The starting design was a nanobody (VHH) modelled against a glutamate decarboxylase sequence, possibly a single domain, from a Bacillota bacterium.

Target sequence: MWKVIYIAPSIHVAKRLKELLTAEGLLVTERALGGGETVSHGPIELLVPKSEAAEAHEILNRMLCSQAMGVRPRG

Starting nanobody: QVKLEESGGGLVQAGGSLRLSCAASGRTFSILMMGWFRQTPGKERELVAAISWSTGRTHYADSVKGRFTISRDNAKSTVYLQMNSLKPEDTAVYYCAADLSETLGWYWGPGTQVTVSS

The two are predicted to dock like this:
Amino acid sequence: MWKVIYIAPSIHVAKRLKELLTAEGLLVTERALGGGETVSHGPIELLVPKSEAAEAHEILNRMLCSQAMGVRPRG
Amino acid sequence: QVKLEESGGGLVQAGGSLRLSCAASGRTFSILMMGWFRQTPGKERELVAAISWSTGRTHYADSVKGRFTISRDNAKSTVYLQMNSLKPEDTAVYYCAADLSETLGWYWGPGTQVTVSS
């Protein structure tokens, strides 16, 4: 069972978040918002198994808090 | 940017076992996750098992837990799926899949048929 944990505004953001989450061991997949096949200039849903959703949110909060404080993730 | 080579599929009787292998070559340092999906006619591809390349953390579909075991050999860039206690419902084309750091979506191997007879 897959749960949407983030809606990335662009393909660039989606790739960065996928990379960070998978580096932590999470199983991450993506789809265009609305379930289409084509990832274009629209928003991209990031999904993880339901059992990993809490962990994914924790990682995202830590990373986004670092961005808000002026610290950039190593990209 | 990676090439996936699958082996180990075939015909087996119910209750039997098979071991699938998938070797990756090319830009293997880009690999974040490897695993297996399967597809039957009229259904979408579904996750079977996946393993994190850096951490070794495993993920299984509920339908295969306790029967299938995924493992990796990072030195050989190879992922394995040990399939025990096979059932006719496990009959499908099994696809090796890799999740890479520079892309969205999965890279797929050509697939290998697994047929479980009763």

Numbering runs sequentially along each chain rather than by an antibody scheme, and residues belong to the nanobody unless marked as the target's. All structures and binding outcomes here were computed by structure prediction, not measured.

The nanobody sat across a target helix and the adjoining loop and strand. M33 (CDR1), L47 (framework), A50 and H59 (CDR2) and W106 (CDR3) surrounded target L27, while R57 and H59 reached target E55 and E52, respectively. CDR3 lay along the helix, pairing D99 with target K18 and resting L104 against target I11, A14, K15 and E30. Each design was made from, and compared with, the best sequence so far, called the parent sequence.

The first design, T103V, changed a CDR3 residue whose backbone hydrogen-bonded to target K18. Predicted binding was essentially unchanged, and the parent sequence was kept. Valine made the same backbone bond, suggesting that the threonine hydroxyl contributed little.

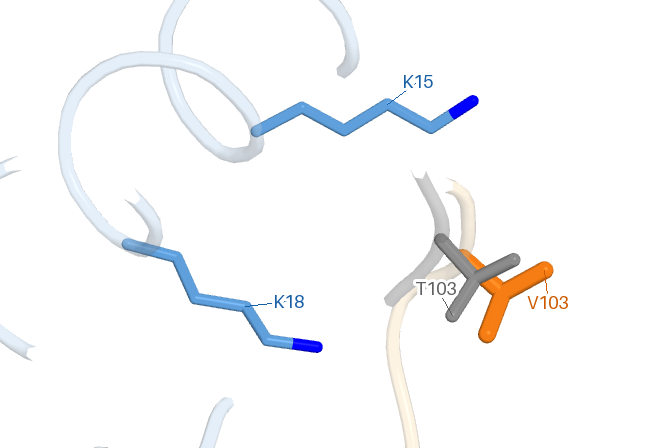
T103V beside target K15 and K18, with the old side chain gray, the new one orange and target residues blue. Here and below, any dashes link polar atoms that lie close in one sampled model; some don't hold up in repeat predictions, and the text doesn't count them.

L32E placed an acid in CDR1, where leucine had packed against target T22. Computed binding went down. E32 formed a salt bridge with target K18 but lay near the like-charged target E30, and the nanobody shifted, pulling L47 and A50 off target L27. The new ion pair apparently did not repay the disturbed packing.

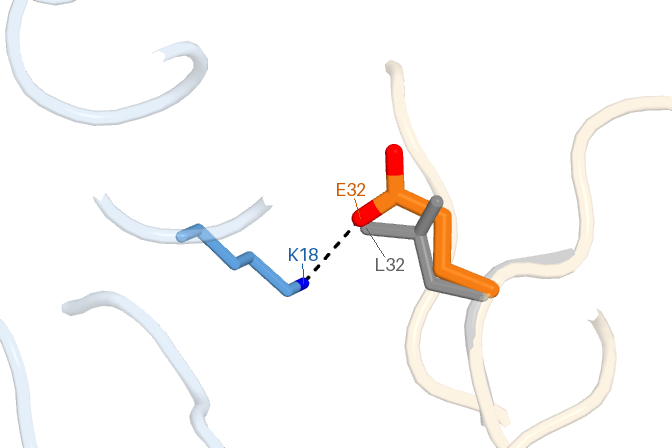
L32E near target K18, with the old nanobody laid onto the new pose.

In CDR2, R57I replaced an arginine that lay against target G25 and formed a salt bridge with target E55. The predicted loss was large. The complex could not be modelled with confidence, plausibly because isoleucine has neither the reach nor the charge to engage this acidic patch.

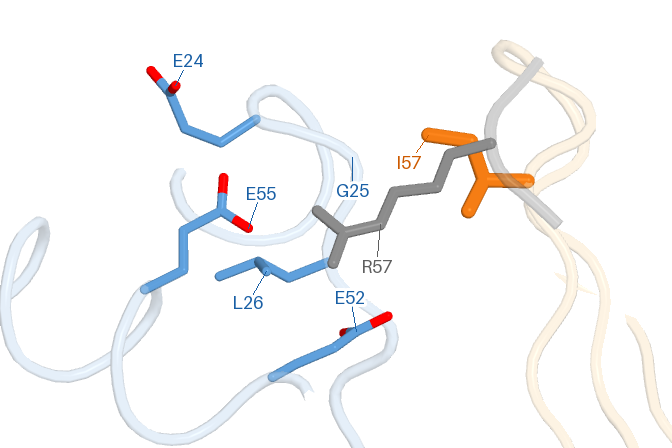
R57I with target E24, G25, L26, E52 and E55.

D99R reversed the charge of the CDR3 aspartate that paired with target K18 while lying close to target E30. Predicted binding stayed about level, so the mutation was not retained. Arginine still packed on target K18, bonded to the backbone of target V28 and paired with target E30, perhaps just trading one salt bridge for another.

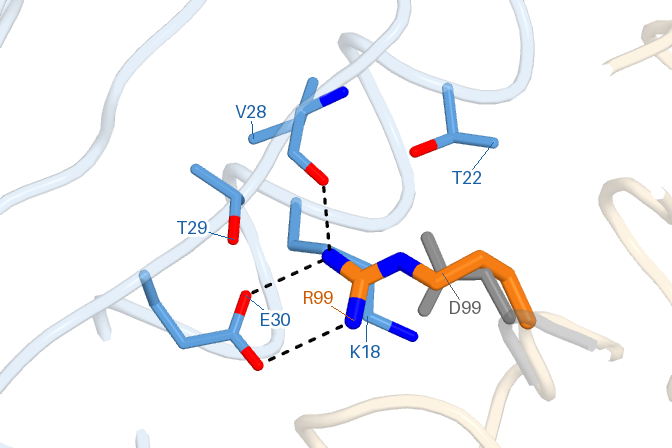
D99R among target K18, T22, V28, T29 and E30.

T55D altered a CDR2 threonine that only grazed target A23 and G25. It was predicted to diminish binding sharply, leaving no reliable arrangement of the two chains. A carboxylate may be unwelcome here, next to target E24 and the backbone carbonyls at the end of the helix.

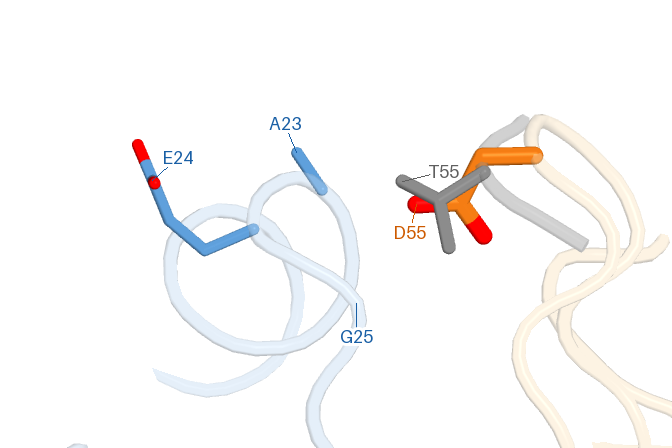
T55D beside target A23, E24 and G25.

S54M/D99Y/S101K/T103M changed two serines that brushed target A23 and E19, respectively, along with the aspartate and threonine that held target K18. Predicted binding was much weaker, and the placement became uncertain. Every replacement was larger, so crowding is possible, but no single mutation could be blamed.

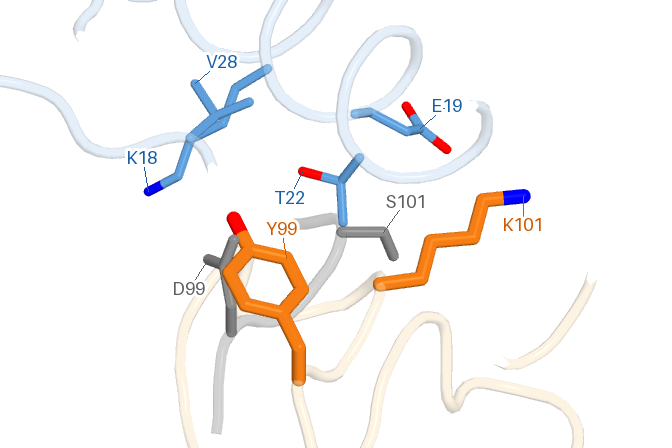
D99Y and S101K with target K18, E19, T22 and V28.

S52R/L100I/S101R/T103S combined mutations at S52, lightly touching target T22 and G25, at S101, near target E19, and at two residues whose backbones bonded to target K18. Computed binding fell steeply, and no dependable complex emerged. Arginine may not fit the space around S52, although its effect was not isolated.

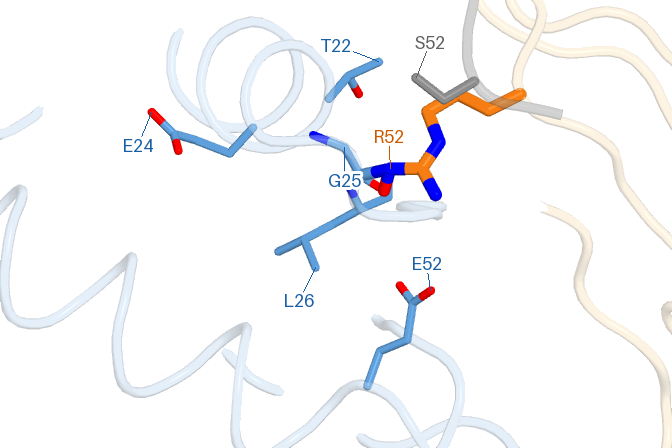
S52R with target T22, E24, G25, L26 and E52.

D99E lengthened the acid paired with target K18 by one methylene. Predicted binding was improved, and this design became the parent sequence. The contacts did not explain the gain: glutamate remained near target E30, and no steady salt bridge to target K18 appeared in this model.

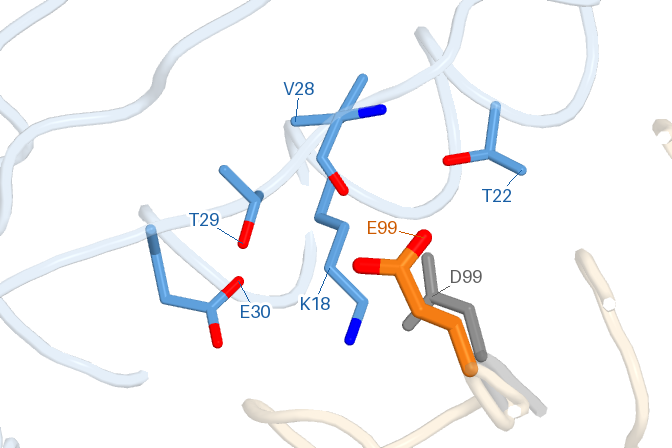
D99E among target K18, T22, V28, T29 and E30.

S54R/S101R/E102R/T103E changed the serines near target A23 and E19, and two CDR3 residues whose backbones bonded to target E19 and K18, respectively. Computed binding went up, and all four mutations were carried forward. R54 bonded to the backbone of target A23 and paired with target E24, while R101 packed and paired with target E19. R102 kept its backbone bond, whereas E103 only skimmed target K15 and K18. Added positive charge probably suited the helix's acidic residues, though the credit belonged to the set.

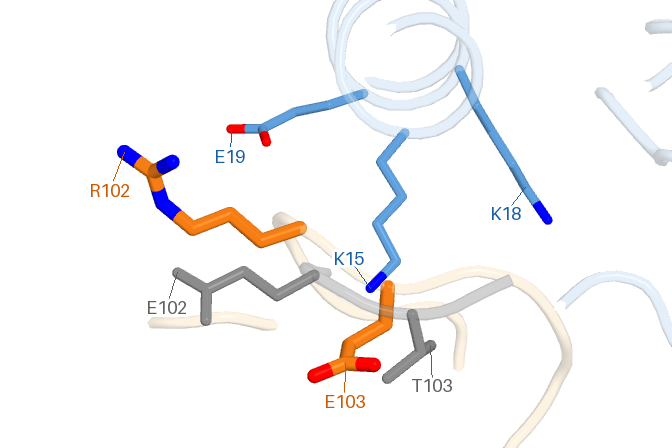
E102R and T103E beside target K15, K18 and E19.

H59Y replaced a CDR2 histidine that packed on target L26 and L27 and hydrogen-bonded to target E52 and the backbone of target G25. Predicted binding was greatly reduced. Tyrosine rested on target L27 and P49 but made neither bond, and R54 lost its salt bridge. The smaller imidazole, with its two nitrogens, seemed better placed to link these polar partners.

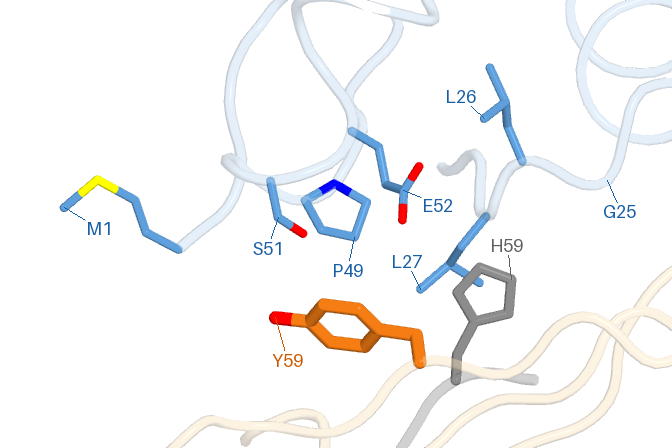
H59Y with target G25, L26, L27, P49 and E52.

M33F/R54K/R101S/E103T changed the methionine lying on target T22 and L27, the arginines paired with target E24 and E19, and the glutamate near target K15 and K18. The result was a predicted loss. F33 spread onto target G25 and L26, but K54 made no lasting contact and S101 scarcely reached target E19. Weaker engagement of the helix may have outweighed the added packing, though the mutations were not separated.

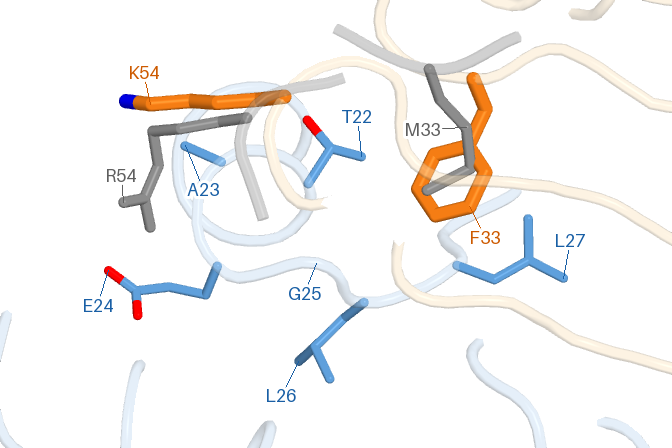
M33F and R54K along target residues T22 to L27.

E99W put tryptophan in place of the glutamate, which in the current parent sequence formed a salt bridge with target K18. Computed binding dropped markedly, with no trustworthy model of the complex. The rigid indole was probably too bulky for a site that had accepted a flexible arginine.

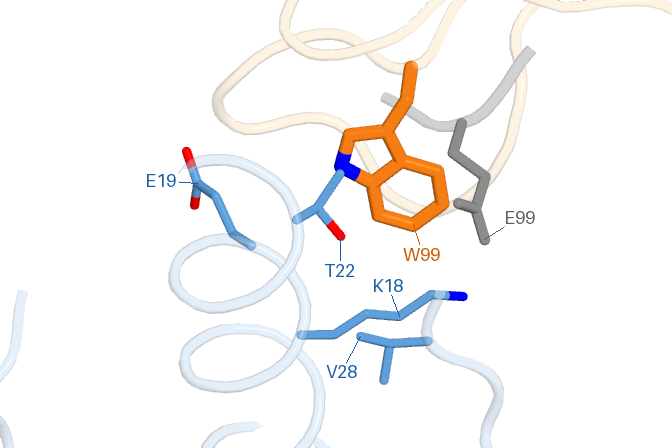
E99W among target K18, E19, T22 and V28.

L104N made a polar residue of the CDR3 leucine nestled among target I11, A14, K15, K18, E30 and E30's neighbouring surface. Predicted binding was far weaker. Asparagine packed only on target K15, and the adjacent G105 lost its backbone bond to target E30. Leucine likely anchored the loop by filling a hydrophobic hollow, lined partly by the aliphatic stems of charged residues.

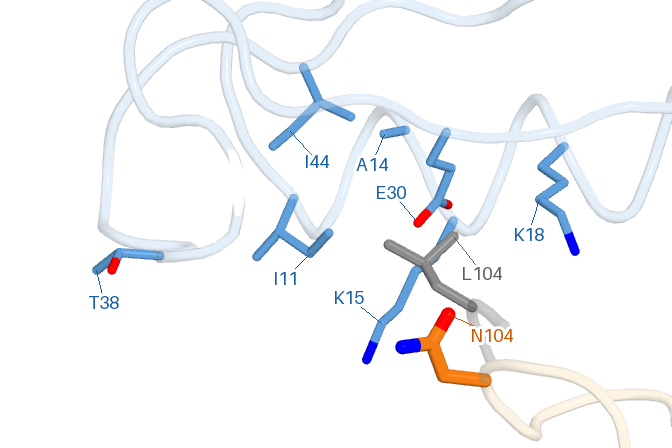
L104N with target I11, A14, K15, K18, E30 and I44.

E99V exchanged the glutamate paired with target K18 for a small nonpolar residue. The mutation was predicted to boost binding and entered the parent sequence. Valine packed against target T22, and R57 gained a salt bridge to target E52. Since an acid and a base had both been tolerated here, a compact fit against the helix seemed to matter more than charge.

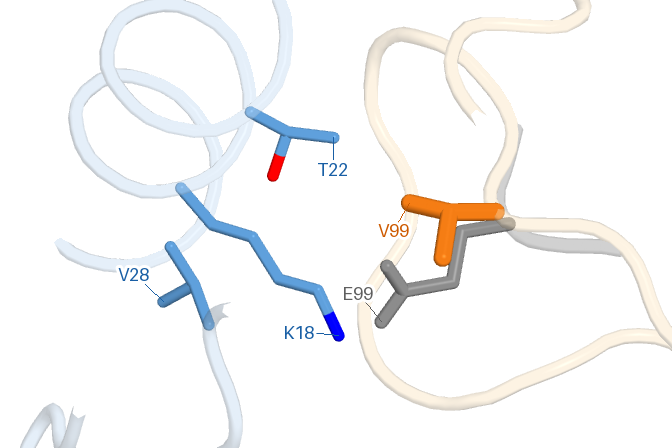
E99V beside target K18, T22 and V28.

F29S removed a CDR1 aromatic ring that had no consistent contact with the target. Computed binding hardly moved, and phenylalanine was kept. Serine also made no contact, as expected for a position outside the interface.

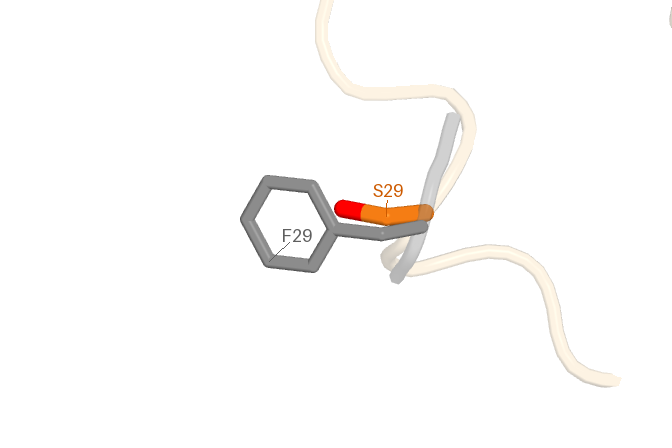
F29S, with no target residue close enough to be drawn.

R54S restored serine where arginine had engaged target E24 and the backbone of target A23. Predicted binding was about the same, and the parent sequence stood. Serine kept the backbone bond without the salt bridge, implying that this ion pair was dispensable and may have added little to the earlier four-mutation gain.

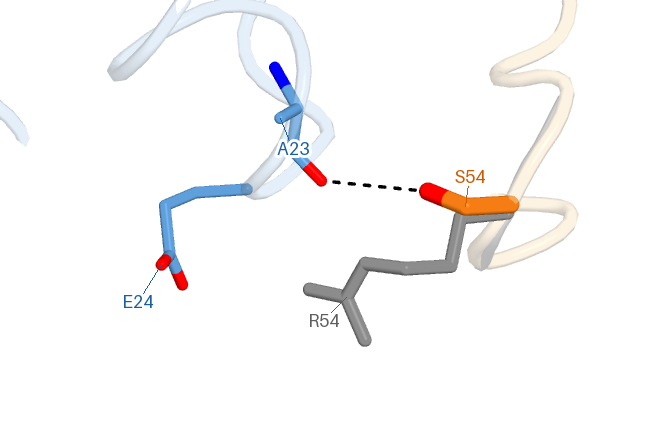
R54S beside target A23 and E24.

L32Q/M33L/S52Y/H59I altered the CDR1 pair covering target E19, T22 and L27, the serine near target T22 and G25, and the histidine bonded to target G25 and E52. A large predicted loss followed, and the binding mode was unresolved. Isoleucine cannot make the histidine's side-chain hydrogen bonds and tyrosine may have crowded position 52, but individual effects were unknown.

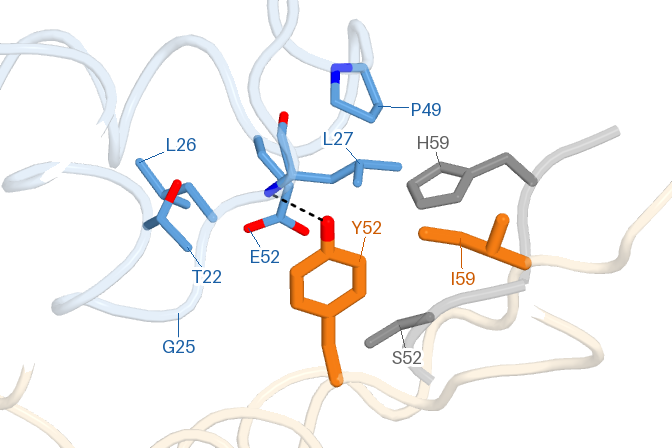
H59I and S52Y with target T22, G25, L26, L27, P49 and E52.

L104W enlarged the leucine packed among target I11, A14, K15, K18, E30 and V39. Computed binding went down substantially. Tryptophan kept most of these contacts but not target V39, and R102 lost its backbone bond to target E19. These small changes did not fully explain the drop, although an oversized ring may have distorted the loop.

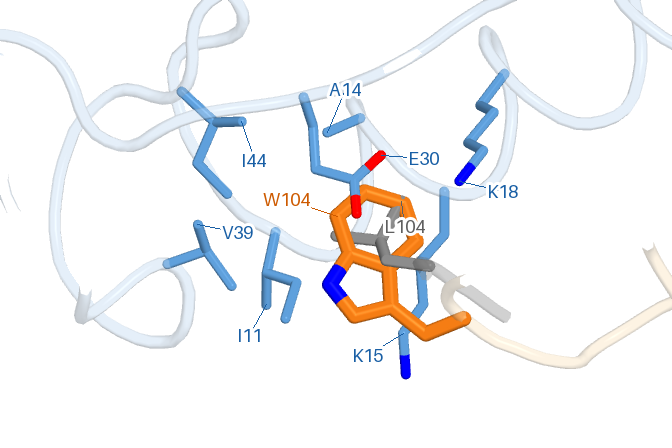
L104W among target I11, A14, K15, K18, E30 and V39.

L32A/R54Y/L104V/W106F changed the leucine on target E19 and T22, the arginine at target A23 and E24, the leucine in the hollow, and the tryptophan on target L27. Predicted binding was strongly reduced, and the nanobody could not be placed reliably. Shrinking three hydrophobic side chains together probably left the interface underfilled, though none was singled out.

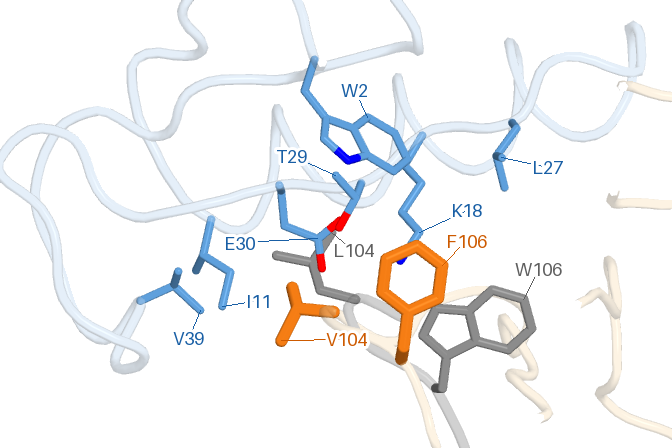
L104V and W106F with target I11, K18, L27, E30 and V39.

The best design overall carried S54R/D99V/S101R/E102R/T103E. Its predicted binding was far stronger than that of the starting nanobody, and its interface was modelled with confidence.

Final nanobody: QVKLEESGGGLVQAGGSLRLSCAASGRTFSILMMGWFRQTPGKERELVAAISWRTGRTHYADSVKGRFTISRDNAKSTVYLQMNSLKPEDTAVYYCAAVLRRELGWYWGPGTQVTVSS

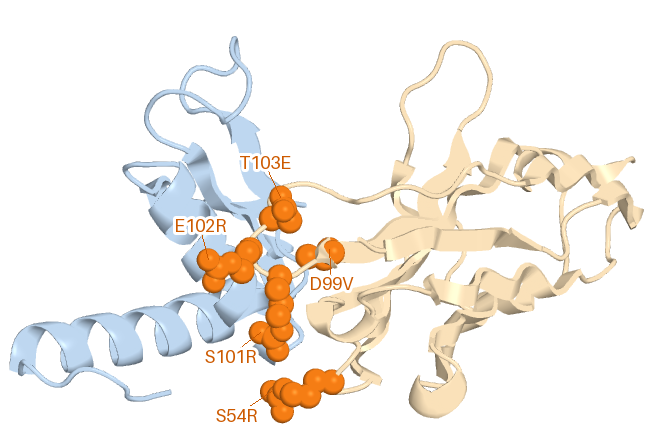
The final complex, with the target pale blue, the nanobody pale orange and side chains that differ from the start as orange spheres.

For this target, the predictions favored a nonpolar core with well-placed polar contacts around it. Position 104 called for leucine in the hollow by target I11 and A14, and position 99 did best with a compact valine against target T22. L32, M33, L47 and W106 supplied the remaining packing over target T22 and L27. In CDR2, the models favored arginine at 57 for target E52 and E55, and histidine at 59 for target E52 and the G25 backbone. Arginines at 101 and 102, near target E19, were favored as part of a group, while positions 29, 54 and 103 tolerated some substitution. The predictions argued against acids at 32 and 55, isoleucine at 57, tyrosine at 59, tryptophan at 99, and either a small polar or a bulky aromatic residue at 104.